# Reading a nanobody interface, one side chain at a time

An arginine stands out from the glycine-rich strand that carries it, a long, charged side chain next to a residue with none at all. Around it lie more glycines, a few prolines and a patch of valine and leucine. This is our site on the BclA C-terminal domain-containing protein from Cohnella sp. CIP 111063, and the binder is a 123-residue nanobody. Nothing here has been made or tested: structures and binding effects alike are predictions.

Target sequence: MALVTGASYNQDPGVGRGYFSSFEPLGTNGTVQINNSNVPVRLVITRYGGLPPFEVDIPGNSTFAVSINHIQTIGVLNIGGLIASGSVNLFIPE

Starting nanobody: QVQLQESGGGLVQAGGSLRLSCTTSGLTISRYILSWFRQAPGEEREFVGAIPLSGDTTDYADSVKGRFTISRDNAKNTFYLQMNSLKTEDTAVYYCAAIKLRWDATESDYDYWGQGTQVTVSS

Computed backbone of the complex, before any changes:
């Protein structure tokens, strides 16, 4: 059964904000899901172990999901011109 | 010193087209979210559209969607508003604006604005 943690976001244009951090030495493995309303955002997932961050631009009114290992932080950056809103969730497999 | 200057405004008949330019100096436009706003007399400033940082997904207000197109030319540090199928309701002063990205900010607002250019659509 997957463990779920999530946050709603509401961010002015140009604002980036972190929603999850892992303090585990090797990070967290899981599936990150974003449900994005209205304006485009950039999903930014930093990783432990010197691994490059994962970045993807998500159009308005779109849903995206990705499975990532060694998650350090999960952030959402409003790259559009209006207030961005949506949700970002982390599912951890058992 | 950062400056944004709109140009290309004027008088046009309904159904016509007009292209506005926003010429910038003192910034690298590829690092900013670039937007157009407008304000008719006695009304609040209204969002028209924005070209996001990626440039692949452009936001427009519902009232102009399908009629207006925003583009940019990074080499010229200029971005544009192409306005087609103009209506008398589009009469306003048009402003360009730019905002940069901010991590861990509580609130944000546009950093730079132009002085405005008048667009008048006659019936």
């Amino acid at each position: 059964m997957a463990l779920v943690t999530g946050a709603s976001y509401n961010q002015d244009p140009g604002v980036g904000r972190g929603y999850f951090s892992s303090f585990e030495p090797l990070g967290t493995n899981g599936t990150v899901q974003i449900n994005n309303s209205n304006v485009p955002v950039r999903l930014v997932i930093t990783r432990y172990g010197g691994l490059p961050p994962f970045e993807v631009d998500i159009p308005g009114n779109s849903t995206f999901a990705v499975s990532i290992n060694h998650i350090q932080t999960i952030g959402v950056l409003n790259i559009g011109g209006l207030i961005a809103s949506g949700s970002v969730n982390l599912f951890i497999p058992e | 010193q950062v400056q944004l200057q709109e140009s290309g405004g004027g008088l046009v008949q309904a159904g016509g087209s007009l292209r506005l330019s926003c010429t910038t100096s003192g910034l690298t436009i590829s690092r900013y979210i670039l937007s157009w706003f407008r304000q008719a007399p006695g009304e609040e400033r209204e969002f028209v559209g924005a070209i996001p940082l990626s440039g692949d997904t452009t936001d427009y207000a519902d009232s102009v969607k399908g009629r207006f197109t925003i583009s940019r030319d990074n080499a010229k540090n200029t971005f544009y508003l192409q306005m087609n199928s103009l209506k008398t309701e589009d009469t306003a002063v048009y402003y360009c604006a730019a905002i940069k990205l901010r991590w861990d900010a509580t609130e944000s607002d546009y950093d730079y604005w132009g002085q405005g250019t008048q667009v008048t659509v006659s019936s």

Numbering runs sequentially along each chain, without an antibody scheme. At each step, a script makes substitutions in the working design, the best nanobody so far.

## Step 1: A50G, D59S, Y110W

Once A50G, D59S and Y110W are introduced, the predicted interaction weakens sharply. Beforehand, Ala50 in CDR2 grazes target Gly81, Asp59 rests against target Val39, and Tyr110 in CDR3 hydrogen-bonds to the Gly81 backbone. The variant has no reliable placement on the target. Losing the tyrosine hydroxyl may matter, but the three effects cannot be separated.

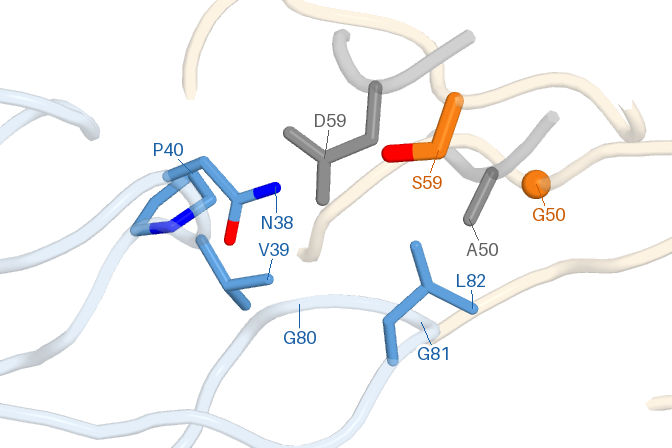
D59S and A50G near target Val39, Pro40 and Gly81, with old side chains gray, new ones orange and target residues blue. Here and below, any dashes link polar atoms that lie close in one sampled model; the discussion ignores those that don't recur across predictions.

## Step 2: T57S, W103F, Y110F

For T57S, W103F and Y110F together, the computed verdict is a badly impaired binder. Thr57 in CDR2 has no lasting contact to lose, but Trp103 in CDR3 spreads across target Gly16, Arg17, Val44, Gly75, Val76 and Leu77. Phenylalanine offers a smaller ring there, and at 110 it lacks the hydroxyl. Either could explain why no convincing complex emerges.

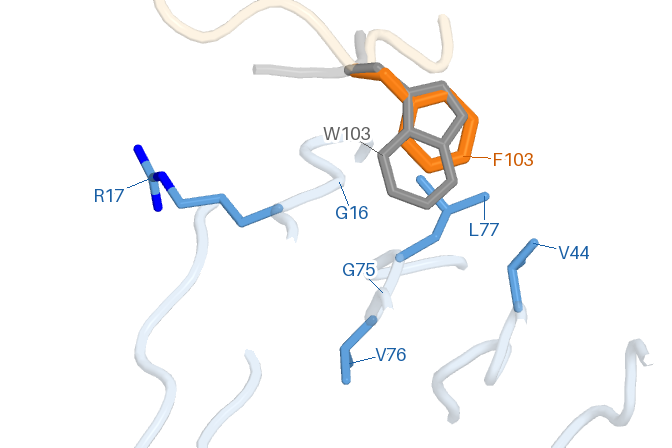
W103F beside target Gly16, Arg17, Val44 and Leu77.

## Step 3: A50G

Next to the working design, the A50G variant is predicted to bind about equally well. The light touch on target Gly81 goes, as does the contact between binder Asp59 and target Val39. Neither seems important, so A50G alone does not explain step 1.

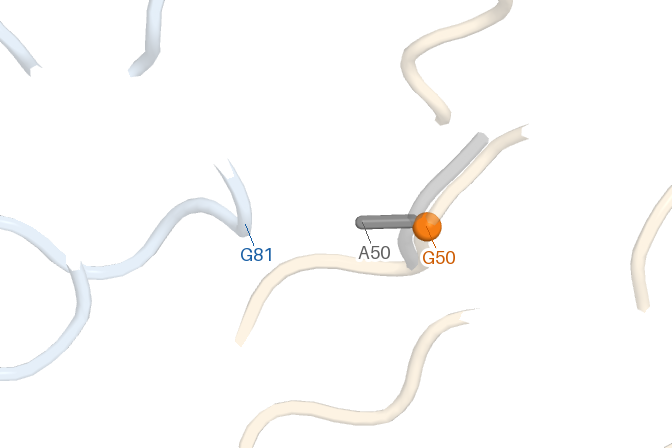
A50G beside target Gly81.

## Step 4: I33F

The model's answer for I33F is impaired binding. Ile33 in CDR1 sits against target Ile79 and Gly80, and with phenylalanine the nanobody finds no dependable position. Both side chains are hydrophobic, so the rigid ring is probably the wrong shape for this loop.

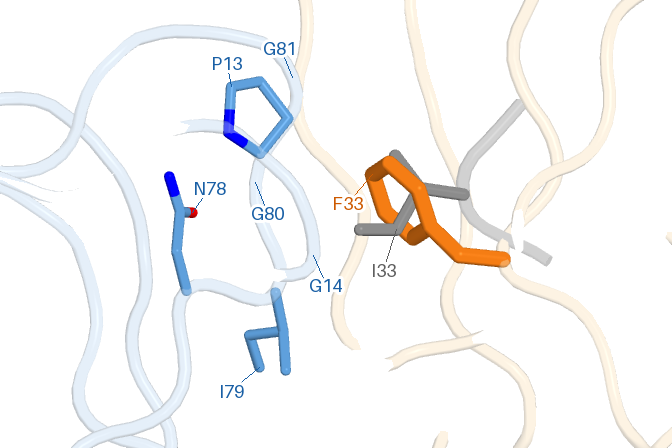
I33F near target Ile79, Gly80 and Gly81.

## Step 5: I99V

I99V appears to have little effect on predicted binding. Ile99 in CDR3 leans on target Pro13, which the shorter valine only brushes. Binder Asp59 again leaves target Val39. Being one carbon short seems tolerable here, but the starting sequence stays as the working design.

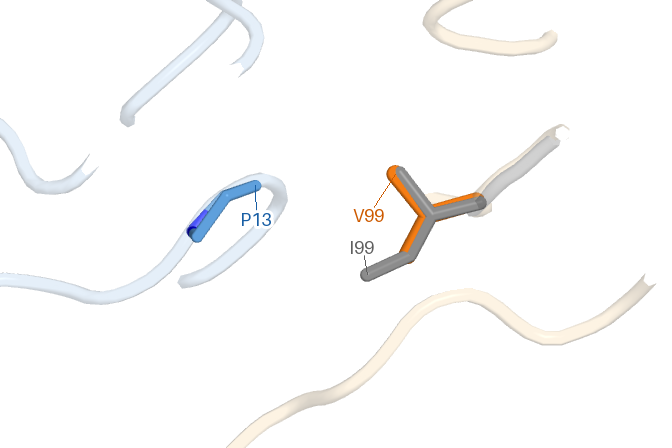
I99V beside target Pro13.

## Step 6: I33M, S35Q, S108Y

With I33M, S35Q and S108Y in place, the modelled interaction becomes much weaker. In CDR1, Ile33 and Ser35 face the target's Ile79–Gly81 loop, while Ser108 in CDR3 hydrogen-bonds with target Asp12 and the Pro13 backbone. All three replacements are longer. Crowding is plausible, though there is no trustworthy complex to show where.

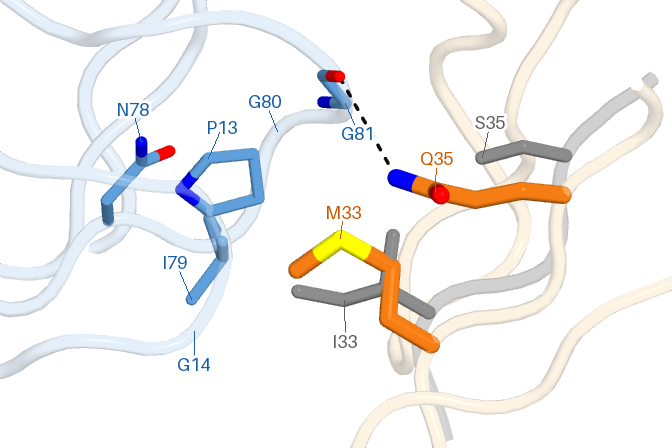
I33M and S35Q near target Ile79, Gly80 and Gly81.

## Step 7: T57V

The computed verdict on T57V is a roughly equivalent binder. Valine swaps threonine's hydroxyl for a methyl and still makes no steady contact with the target. Elsewhere, binder Tyr110 settles against target Gly81 and binder Asp59 loses target Val39. Added hydrophobicity at the same length seems to buy nothing.

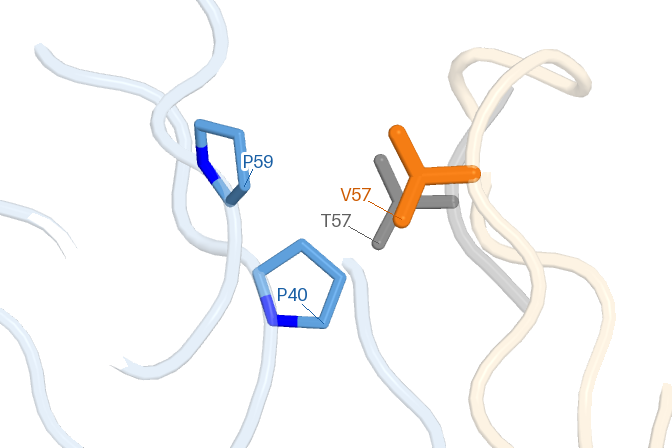
T57V near target Pro40 and Pro59.

## Step 8: P52K, T57I, Y110F

Compared with the working design, the P52K, T57I and Y110F variant is expected to bind far worse. Pro52 in CDR2 originally nestles against target Pro40 and Ile79, an unpromising place for a flexible, charged lysine. Position 110 also gives up its hydroxyl. No credible binding arrangement remains, so what Ile57 does is unknown here.

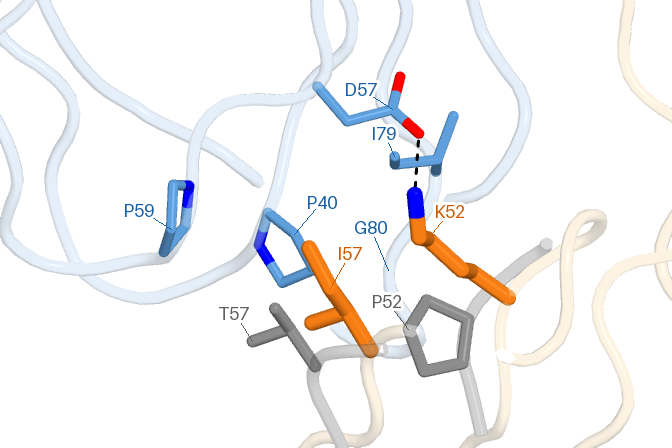
P52K and T57I near target Pro40, Asp57, Pro59 and Ile79.

## Step 9: P52R, L53K, R102M

For P52R, L53K and R102M, the model returns severely impaired binding. Binder Pro52 and Leu53 both lie against target Ile79, and Leu53 also shares a backbone hydrogen bond with it. Arg102 in CDR3 pairs its backbone with target Gly14 and Gly16, which methionine could do in principle. The new charges beside Ile79 are therefore the likelier suspects, although the variant cannot be placed well enough to check.

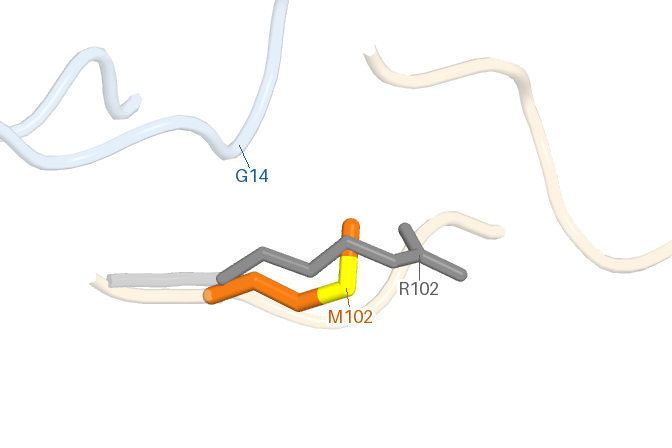
R102M beside target Gly14.

## Step 10: L101T, W103T, D104E

L101T, W103T and D104E, all in CDR3, appear to impair predicted binding. Thr101 keeps leucine's contacts with target Gly14 and Leu77. Thr103, however, merely skims target Gly16 where tryptophan covered a broad patch, and Glu104 loses the backbone hydrogen bond that Asp104 made to the same glycine. The damage seems concentrated at 103 and 104.

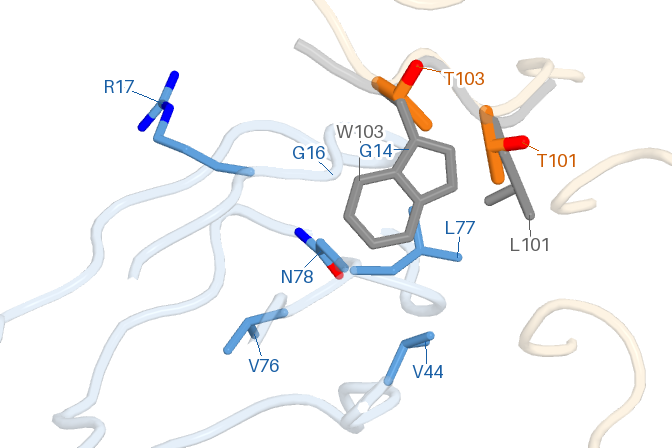
W103T and L101T near target Gly14, Gly16, Val44 and Leu77.

## Step 11: L101I

Once L101I is introduced, the predicted interaction strengthens. Isoleucine meets the same target residues as leucine, Gly14 and Leu77, and binder Asp59 lets go of target Val39, so the contacts do not explain the gain. Isoleucine branches closer to the backbone and favors extended conformations, which may suit a segment running alongside a target strand. L101I joins the working design.

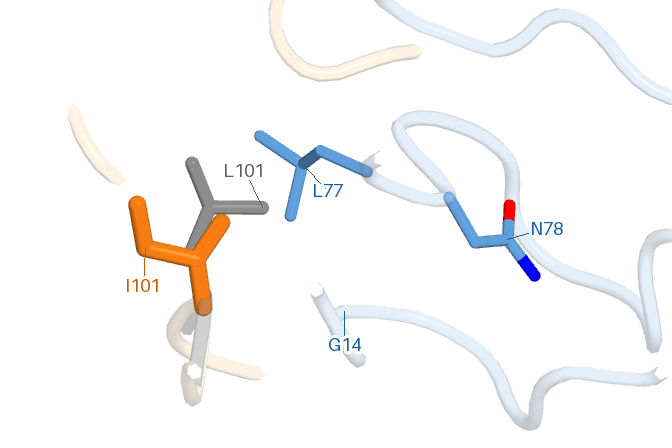
L101I beside target Gly14, Leu77 and Asn78.

## Step 12: W103S

On W103S, the computed verdict is a greatly impaired binder. The nanobody no longer docks convincingly, and this time only one substitution can be responsible. A small, polar serine presumably cannot replace a large, flat ring that lies over target Gly16 and Gly75 while reaching Val44 and Leu77.

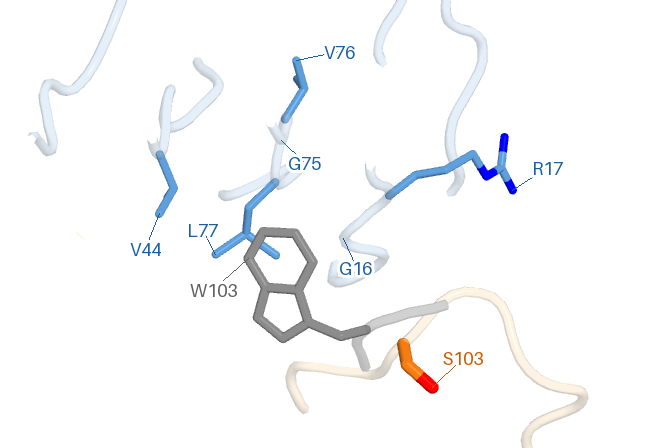
W103S near target Gly16, Arg17, Val44 and Leu77.

## Step 13: T57I, D104G, E107R

Set against the working design, the T57I, D104G and E107R variant is predicted to bind better. Binder Ile57 reaches target Pro40, Asp57, Pro59 and Ile79, where neither threonine nor valine made steady contact. Gly104 keeps the backbone hydrogen bond to target Gly16. Arg107, like the glutamate before it, only grazes target Asp12 and Val15, though its positive charge may suit Asp12 better.

The neighbors adjust too. Binder Ser54 gains a hydrogen bond to target Arg42, while binder Ile33 leaves target Gly80, Pro52 leaves target Pro40, and Leu53 loses its backbone bond to target Ile79. The new packing at 57 is an appealing explanation, but none of the three substitutions is tested alone. All are carried forward.

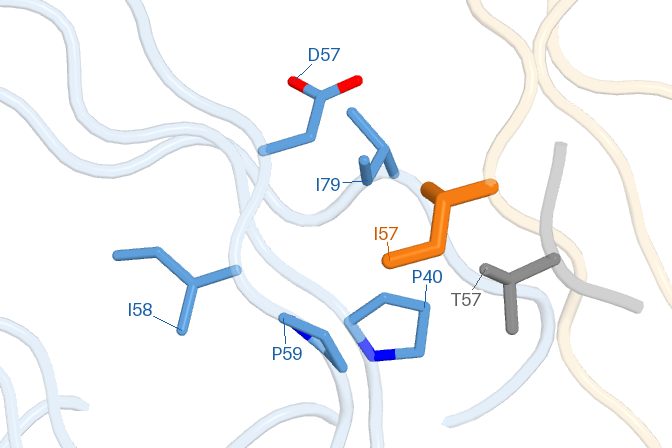
T57I beside target Pro40, Asp57, Pro59 and Ile79.

## Step 14: I99L

The model's reading of I99L is impaired binding. Leucine still rests on target Pro13, so the contacts offer no clear reason. Since valine was tolerated earlier, this position may prefer the branching near the backbone that valine and isoleucine share.

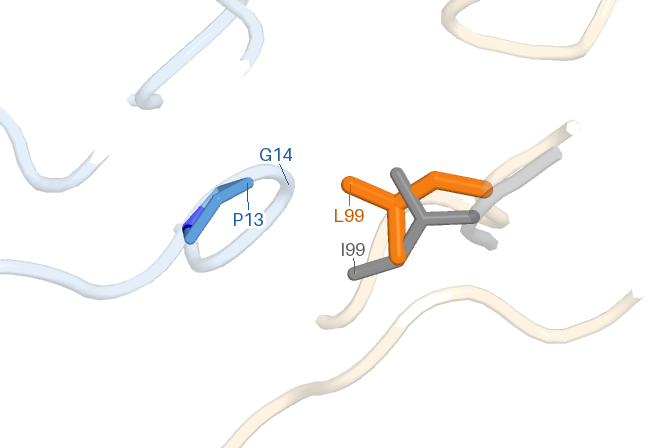
I99L beside target Pro13 and Gly14.

## Step 15: S30N

S30N appears to leave predicted binding essentially unchanged. Neither serine nor asparagine at this CDR1 position holds a contact with the target, which fits the indifference. The working design keeps Ser30.

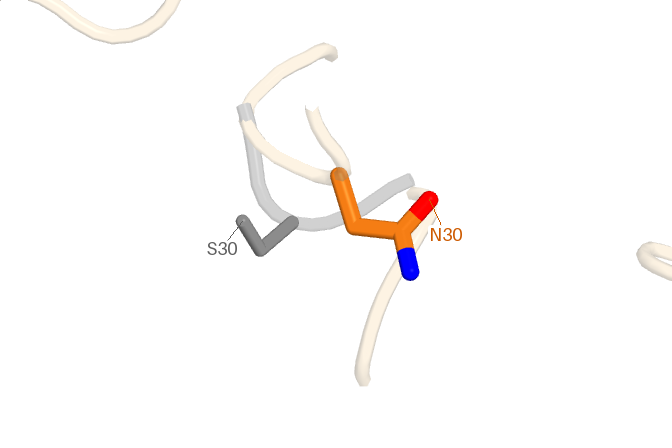
S30N, with no target residue close enough to be drawn.

## Step 16: R102L, W103Y, R107K

After R102L, W103Y and R107K, the modelled interaction weakens greatly. Leu102 preserves the backbone bonds to target Gly14 and Gly16, and Lys107 stays at the fringe near target Asp12 and Val15. Tyr103 covers target Gly16 and Arg17 but no longer reaches Val44, Gly75, Val76 or Leu77. Binder Thr106 also loses its backbone hydrogen bond to Arg17. The smaller ring is the leading suspect, though it does not change alone.

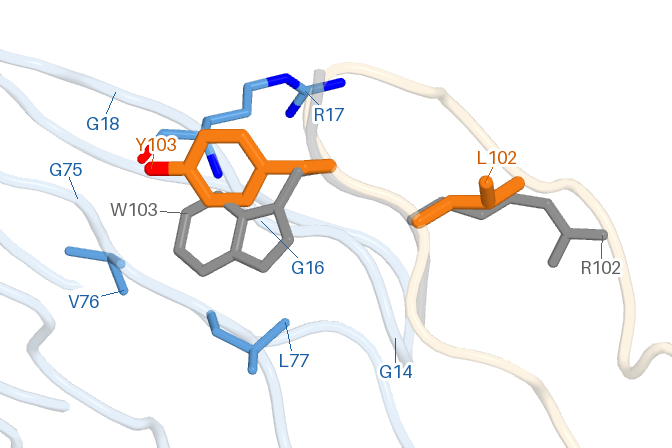
W103Y and R102L near target Gly14, Gly16, Arg17 and Leu77.

## What this target wants

The best design comes from step 13 and carries T57I, L101I, D104G and E107R. It is predicted to bind far better than the start, with moderate confidence in the modelled interface.

Final nanobody: QVQLQESGGGLVQAGGSLRLSCTTSGLTISRYILSWFRQAPGEEREFVGAIPLSGDITDYADSVKGRFTISRDNAKNTFYLQMNSLKTEDTAVYYCAAIKIRWGATRSDYDYWGQGTQVTVSS

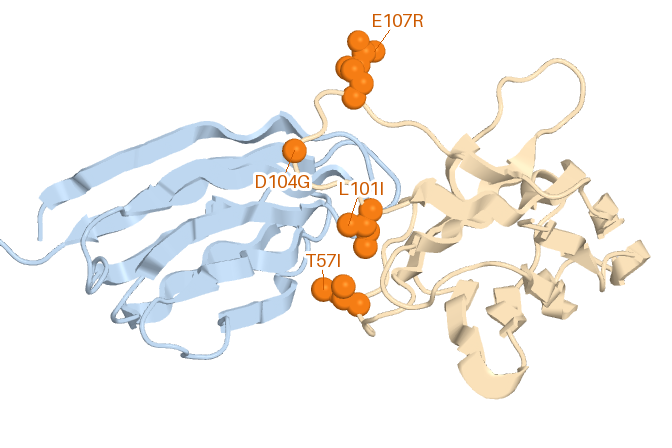
The final complex, with the target pale blue, the binder pale orange and side chains that differ from the start as orange spheres.

The predictions favor a CDR3 laid along the target's Gly14–Arg17 strand, with tryptophan at 103 reaching across to target Val44 and Leu77. Every variant lacking that tryptophan fares worse. Binder positions 102 and 104–106 hydrogen-bond to the strand through their backbones, so loop shape probably matters there. Nearby, the models favor isoleucine over leucine at both 99 and 101, with valine acceptable at 99.

Around target Ile79, the favored design presents nonpolar side chains: Ile33, Pro52 and Ile57. Binder Ser54 hydrogen-bonds to target Arg42, while framework Phe47, Asp59 and Tyr110 gather around target Gly81, the latter two bonding to its backbone.

The predictions argue most directly against serine at 103, phenylalanine at 33 and leucine at 99. They also caution against positive charges at 52 and 53, larger residues at 35 and 108, and removing the Tyr110 hydroxyl, although those changes appear only in combinations.